# Mutating a minibinder against aminoglycoside 3'-phosphotransferase

An arginine stood out from a strand of the target, offering both a positive tip for polar partners and a long stem for nonpolar ones. It belonged to aminoglycoside 3'-phosphotransferase, an antibiotic-resistance enzyme from Pseudomonadota, here paired with a 63-residue minibinder.

Target sequence: MNIPNKWREQFPQALIEQQAIGESRADVFRLRQSGSADLFLKAEPVEEQGELADEIKRLRWLQQVNLPAPVVLDALTDNHHHWLLMTAVPGRDLASATTLSAAQTIDILATALLRLHQVPIAQCPFDHALKSRIARAQQHVSAGLVDETDFDDERLGRSAEDVLAELMSTQPNTYDPVVAHGDACLPNFMAQDGRFSGFIDCGRLGVSDRYQDLALAARSIERNLGLEWVKPFFERYGVEPDEQRVRFYCLLDEFF

Starting binder: MDSETKRIIRKIIYSLIQQLEDMIDEASDLILENPDDEELVEYLKEQIEQLQAMRAQLQRMLH

Modelled complex:
Amino acid sequence: MNIPNKWREQFPQALIEQQAIGESRADVFRLRQSGSADLFLKAEPVEEQGELADEIKRLRWLQQVNLPAPVVLDALTDNHHHWLLMTAVPGRDLASATTLSAAQTIDILATALLRLHQVPIAQCPFDHALKSRIARAQQHVSAGLVDETDFDDERLGRSAEDVLAELMSTQPNTYDPVVAHGDACLPNFMAQDGRFSGFIDCGRLGVSDRYQDLALAARSIERNLGLEWVKPFFERYGVEPDEQRVRFYCLLDEFF
Amino acid sequence: MDSETKRIIRKIIYSLIQQLEDMIDEASDLILENPDDEELVEYLKEQIEQLQAMRAQLQRMLH
Repeated sequence: MNIPNKWREQFPQALIEQQAIGESRADVFRLRQSGSADLFLKAEPVEEQGELADEIKRLRWLQQVNLPAPVVLDALTDNHHHWLLMTAVPGRDLASATTLSAAQTIDILATALLRLHQVPIAQCPFDHALKSRIARAQQHVSAGLVDETDFDDERLGRSAEDVLAELMSTQPNTYDPVVAHGDACLPNFMAQDGRFSGFIDCGRLGVSDRYQDLALAARSIERNLGLEWVKPFFERYGVEPDEQRVRFYCLLDEFF
Repeated sequence: MDSETKRIIRKIIYSLIQQLEDMIDEASDLILENPDDEELVEYLKEQIEQLQAMRAQLQRMLH
């Protein structure tokens, strides 16, 4: 895949390295230059869902509110792809950072989420109203778009329709709106030298209940660090765990 | 498989991925330091491609 000529000419000596990032439909490239910081490129086919456009909007907003995240340097669309050029967030993600203790990891994650969740929601133009999220989940089930083989272990073997019925029957009565990251798992938070260095993978950022983030954070902590670190995470964040909302937002995530 | 075993396996996979990333970075640094050595650059690009394929396979195991 050739990068846009504009950037080939701007970075004529750069080494372009293909990256593999999870289940993203976007191709990701690391742009390396002698004597300069790394940059990242994302390429999404023009016929895809448009998740890259959502990410660009969120990254620009994060810059406006002075939160650490990749800075959008350029964006363009050619006949085949939407392209994003952005800065690299220094350090390693919290799931792969081998020099951090579990205590350091939960401290960094909780502190980063508190910082994001303290941004006044009136400043955030992205709304993830729960009714709309549930309607989207129903649409994904009806369209056969839910990958049942990717369900969390406790739900493997269940149909998407069965899990949707549970989702509908367990909808919480509580709503504590914050600016949520939207995918608050350990791989999406970066740290350098024992300190939080930035959010990544921000395309799902928007106003939601705080448990949109706390549920996924707790799940990620259990997976990567162990169940014993979930309670200390909630203590560091400053709330008593709401097990109903933890379960509900983990269920909701299965549809996306 | 129990959750402690899954966590140990995830830790091993992350450690292997980090080692591969370090090797890719070292090879890339050599390319950037020696841009005119065409034979070395070609060799190192082939090695990076193989290391990237191994990393991708390990990353799929995390999902």

Every structure and every effect on binding described here came from computation, not experiment.

That arginine, Arg32, formed a strand patch with the target's Leu15, Glu17 and Arg30. The binder's first helix spanned this patch, a target loop from Arg92 to Thr98, and a target helix end around Asn224. Its second helix lay near target residues 18 to 20. Each variant was compared with the incumbent, the best design up to that point.

## Asparagine in place of Gln18, tyrosine in place of Asp25

Computed binding went up, and this variant became the incumbent. The shorter Asn18 exchanged a hydrogen bond with target Thr98 for bonds to Arg92 and the Ser96 backbone. Asp25 had formed salt bridges with target Arg30 and Arg32, but near the negative Glu17. Tyr25 avoided that repulsion, lay against the arginines and hydrogen-bonded to target Asp38. Either mutation could have supplied the gain.

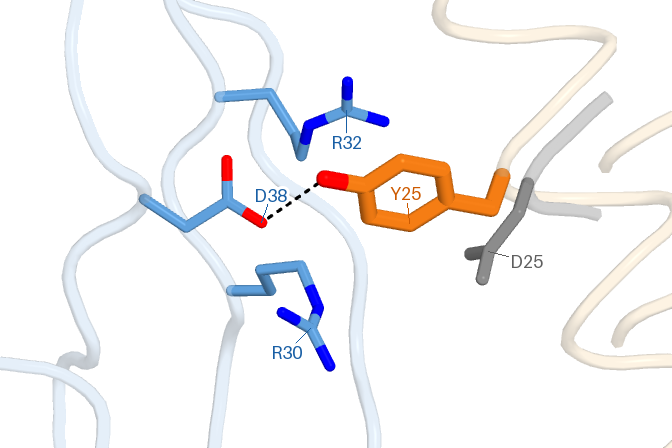
Tyrosine (orange) in place of Asp25 (gray), with target Arg30, Arg32 and Asp38 in blue. These views use one predicted model apiece and draw its polar contacts as dashes; the text follows the consensus of the predictions, so the two can differ.

## Asparagine in place of Lys11, tryptophan in place of Ser28

This variant was predicted to bind far worse and was dropped. Position 11 only grazed target Thr98 either way. Ser28 had touched target Arg32, and tryptophan added Leu15 and Glu17. The contacts did not explain the loss, though the large ring may have crowded the patch.

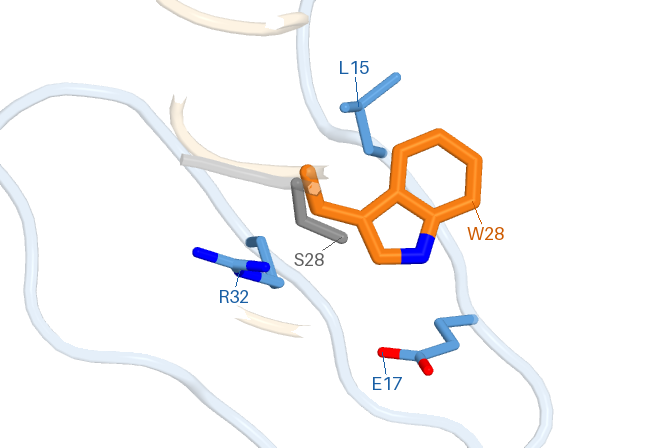
Tryptophan in place of Ser28, with target Leu15, Glu17 and Arg32.

## Leucine in place of Tyr25, alanine in place of Glu42

Computed binding held about level, so the incumbent stayed. Leu25 lost target Asp38 but still rested against Arg30 and Arg32, suggesting that tyrosine's hydroxyl was dispensable. Position 42 lay outside the interface, and binder Glu21 switched its salt bridge from target Arg92 to Arg30.

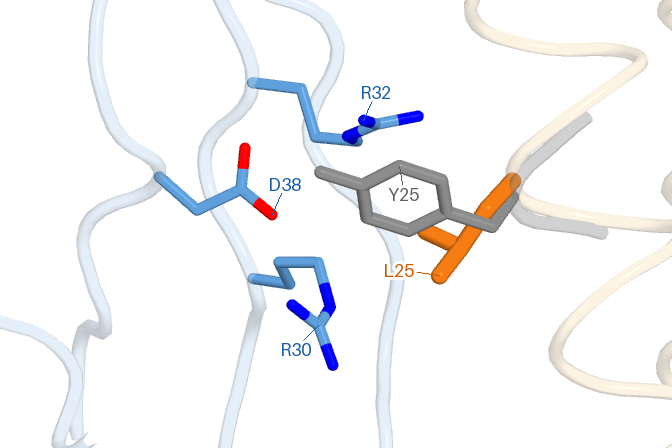
Leucine in place of Tyr25, with target Arg30, Arg32 and Asp38.

## Tyrosine in place of Arg7, glutamate in place of Arg10

Computed binding went down, and neither mutation was kept. Arg7 had stretched along target residues Arg223 to Gly226, whereas tyrosine met only Leu225. Glu10 scarcely reached target Arg223, against which Arg10 had rested. An opposite charge apparently could not make up for lost contact.

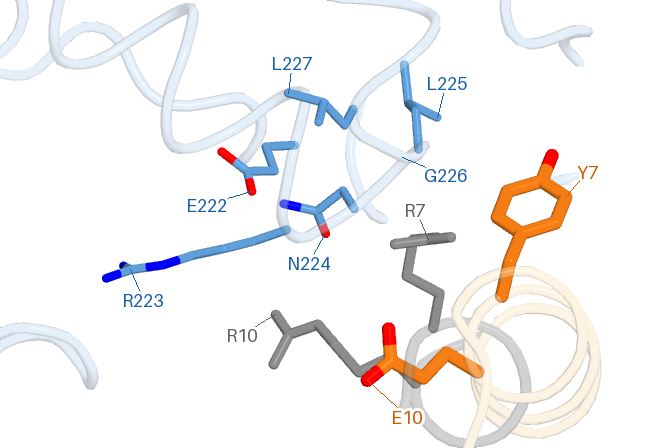
Tyrosine in place of Arg7 and glutamate in place of Arg10, with target Glu222 through Leu227.

## Leucine in place of Tyr25, isoleucine in place of Arg55

The pair left predicted binding essentially unchanged and was not adopted. Leu25 again kept the target's arginines and lost Asp38. Ile55 traded a hydrogen bond to the target's Gln18 backbone for nonpolar contact with Ala20. Binder Gln52 gained a bond to that alanine's backbone, perhaps compensating.

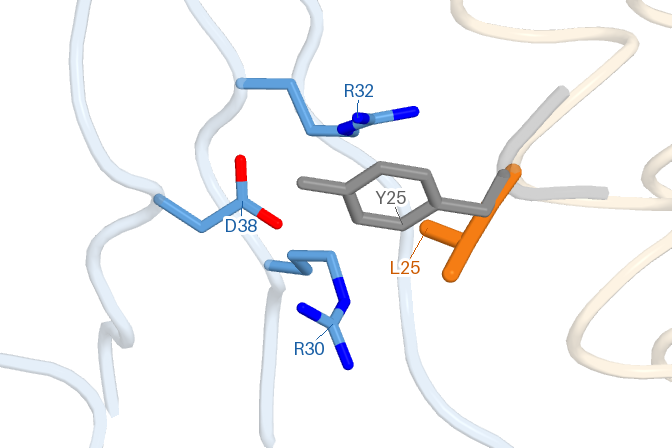
Leucine in place of Tyr25, beside target Arg30, Arg32 and Asp38.

## Proline in place of Arg7, leucine in place of Asp22

The variant was predicted to bind worse, leaving the incumbent in place. Pro7 retained target Asn224 and Leu225 but lost Arg223 and Gly226, while Leu22 gave up a salt bridge to target Arg92. That missing charge pair, or proline's tendency to disturb helices, could have been responsible.

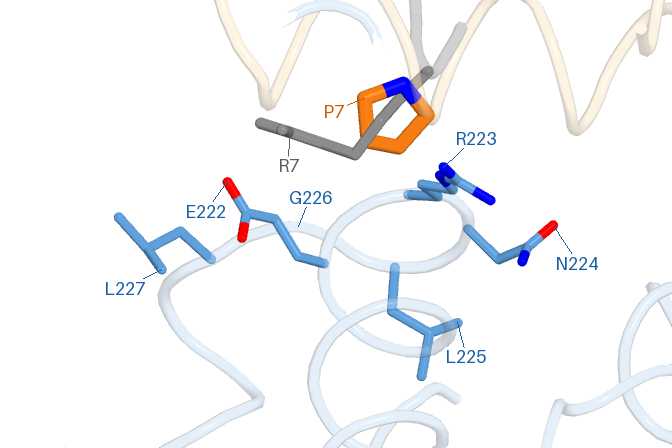
Proline in place of Arg7, with target Glu222 through Leu227.

## Leucine in place of Asn18, leucine in place of Lys45

Computed binding went down sharply, and both mutations were discarded. Leucine, similar to asparagine in size, still touched target Arg92 from position 18, but its side chain could not hydrogen-bond to Arg92 or Ser96. Lys45 had only brushed target Leu15, making position 18 the likelier cause.

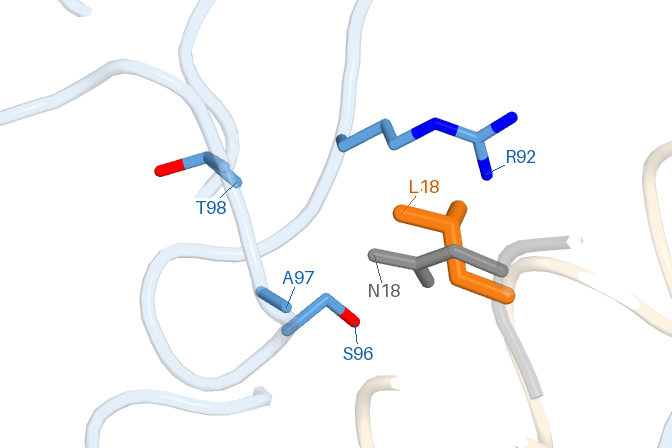
Leucine in place of Asn18, with target Arg92, Ser96, Ala97 and Thr98.

## Glutamate in place of Tyr25, tyrosine in place of His63

Little changed in computed binding, and the incumbent remained. Glu25 touched only target Arg32, binder Asp29 lost its salt bridge to that arginine, and Tyr63 skimmed target Glu23. The strand patch seemed forgiving, although a new contact between binder Leu32 and target Ser34 may have offset some loss.

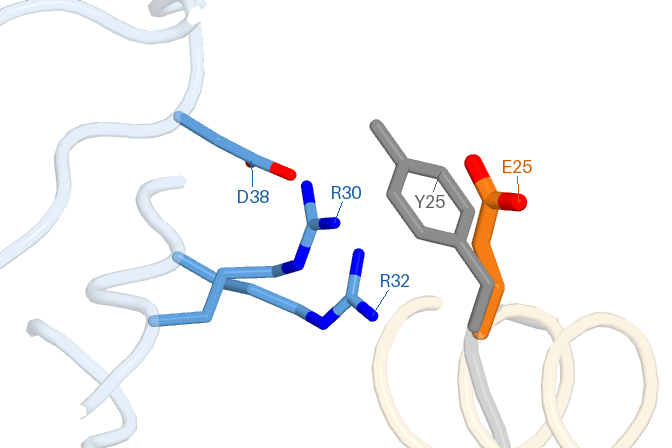
Glutamate in place of Tyr25, with target Arg30, Arg32 and Asp38.

## Glutamine in place of Tyr25, glutamate in place of Leu32

Predicted to bind far worse, this variant was set aside. Gln25 made just a hydrogen bond to target Arg32. Binder Leu32 had nestled against target Leu15, Arg32 and Gln33, while glutamate reached only Ser34. Binder Asp29 again lost its salt bridge. Since the preceding variant had tolerated that loss and tyrosine's removal, leucine's nonpolar contacts probably mattered most.

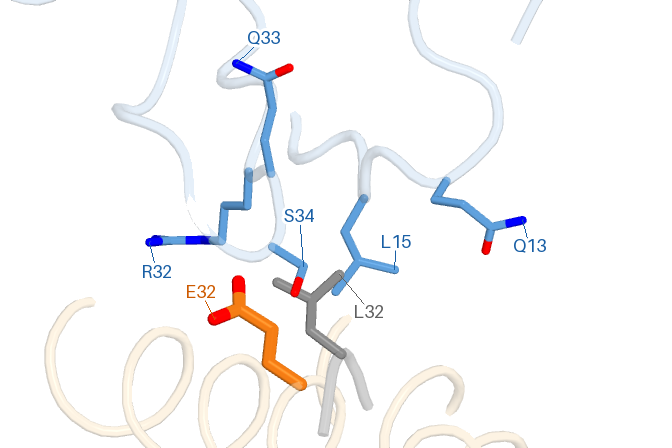
Glutamate in place of Leu32, with target Leu15, Arg32, Gln33 and Ser34.

## Glutamate in place of Arg7, aspartate in place of Tyr25

With these acids, computed binding went down, so neither was retained. Glu7 kept only Leu225 of its target partners and approached Glu228. Asp25 recovered its original salt bridges, along with its closeness to target Glu17. Repulsion at either position could have contributed.

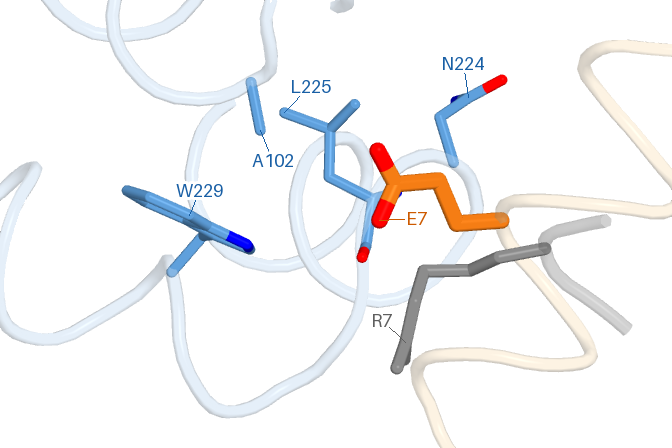
Glutamate in place of Arg7, with the old binder overlaid on the new pose, near target Ala102, Asn224, Leu225 and Trp229.

## Glutamine in place of Arg10, tryptophan in place of Ala56

This variant was predicted to bind about as well as the incumbent, which stayed. Gln10 exchanged contact with target Arg223 for a hydrogen bond to Asn224, suggesting that positive charge was optional there. Trp56 lost alanine's contact with target Ile21 and hardly reached the target's Gln18.

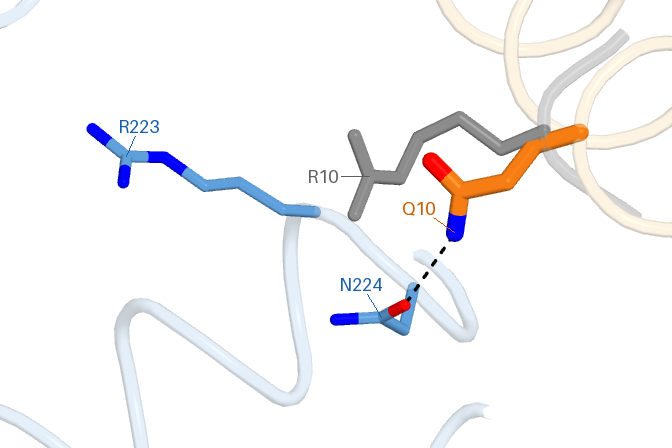
Glutamine in place of Arg10, with target Arg223 and Asn224.

## Valine in place of Arg7, glutamine in place of Ser28

Computed binding went up, and both mutations entered the incumbent. Gln28 reached farther than serine, touching target Leu15 and hydrogen-bonding to Arg32 without tryptophan's bulk. Val7 kept only target Asn224 and Leu225, as proline had, but preserved the backbone NH that helices use. Binder Lys11 also settled against target Thr98, and binder Gln52 bonded to target Glu17. Neither mutation was tested alone, so their contributions remained unresolved.

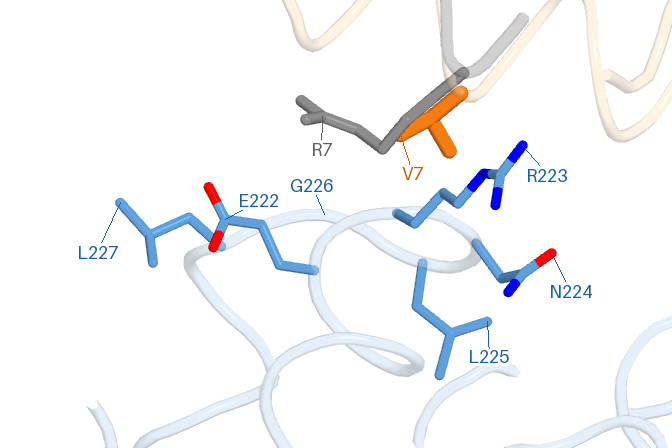
Valine in place of Arg7, with target Glu222 through Leu227.

## Tryptophan in place of Arg10, aspartate in place of Leu62

Against the new incumbent, computed binding went down steeply, and the pair was rejected. Arg10 had lain along target Arg223 despite their like charges and hydrogen-bonded to Asn224, which tryptophan merely grazed. Asp62 lost the backbone hydrogen bond that Leu62 made with target Arg223. Both mutations plausibly loosened the same helix end.

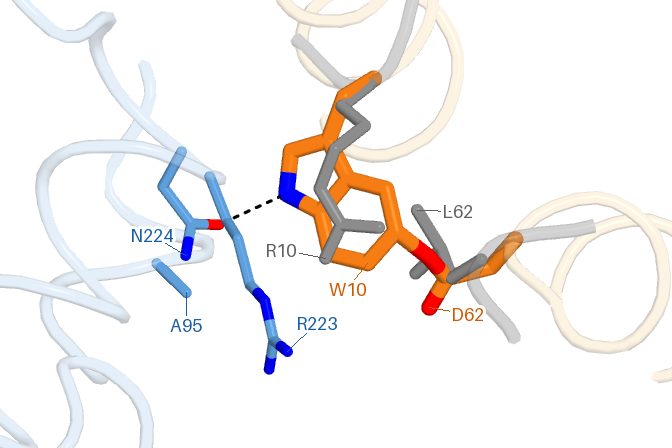
Tryptophan in place of Arg10 and aspartate in place of Leu62, with target Ala95, Arg223 and Asn224.

## Glutamate in place of Arg10, asparagine in place of Gln52

This combination was predicted to bind worse and went no further. Asn52 preserved the hydrogen bond to target Glu17, with less surrounding contact. Glu10 lost target Asn224 and nearly left Arg223, while binder Leu62 lost its backbone bond. Reversing the charge at position 10 again produced no salt bridge.

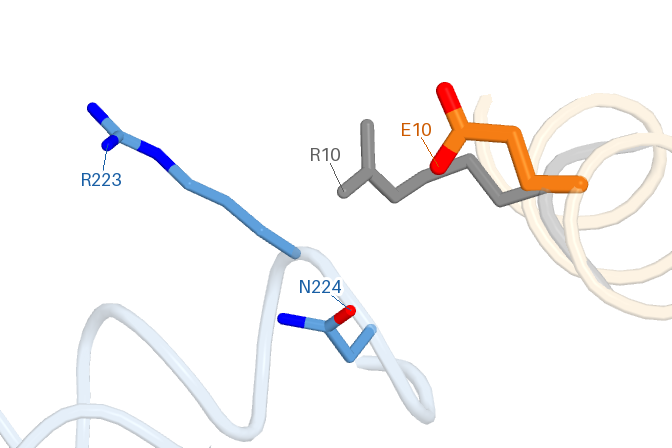
Glutamate in place of Arg10, with target Arg223 and Asn224.

## Asparagine in place of Lys6, glutamate in place of Asn18

Computed binding went down a long way, and the incumbent stood. Asn6 lost only a faint contact with target Asp153. Glu18 gained a salt bridge to target Arg92 and a hydrogen bond to Thr98, but abandoned the Ser96 backbone. Binder Lys11 and Leu62 also lost contacts, suggesting that the longer side chain shifted the binder.

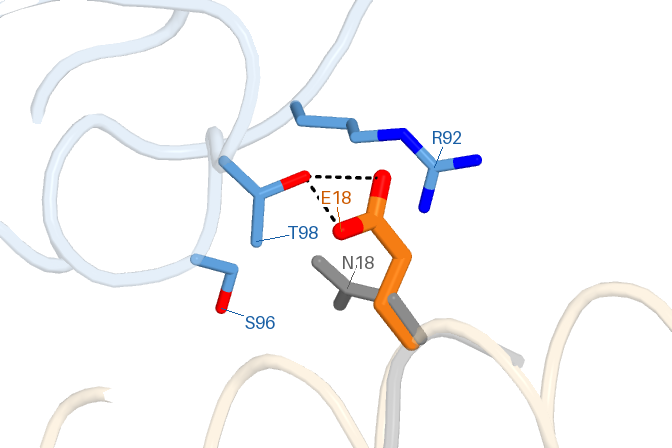
Glutamate in place of Asn18, with target Arg92, Ser96 and Thr98.

## The final design and what the target favored

The best design carried valine in place of Arg7, asparagine in place of Gln18, tyrosine in place of Asp25 and glutamine in place of Ser28. It was predicted to bind far better than the start, with a confidently modelled interface.

Final binder: MDSETKVIIRKIIYSLINQLEDMIYEAQDLILENPDDEELVEYLKEQIEQLQAMRAQLQRMLH

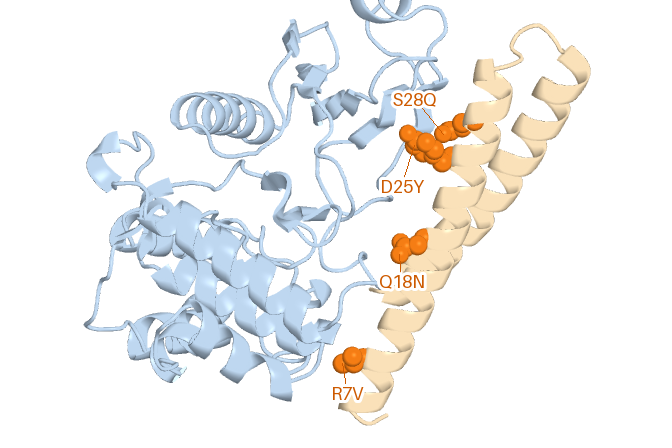
The final complex, with the target pale blue, the binder pale orange and side chains that differ from the start as orange spheres.

Because mutations came in pairs, the preferences of single positions remained inferences. The binder's first helix carried most of the interface. At the target's loop, the predictions favored a short amide at binder position 18, bonding to target Arg92 and Ser96, with acids at binder positions 21 and 22 pairing with that arginine.

Around target Arg32, they favored a nonpolar leucine at binder position 32 and a flexible amide at 28, while 25 accepted tyrosine, leucine or glutamate. At the target's helix end, they favored a compact nonpolar residue at binder position 7, a long hydrogen-bond donor at 10 and the original leucine at 62.

The predictions argued against leucine or glutamate at binder position 18, tryptophan at 10 or 28, proline or tyrosine at 7, and removing the acid at 22. They also disfavored variants with acids at 7, 10, 32 or 62, however inviting the target's nearby arginines looked.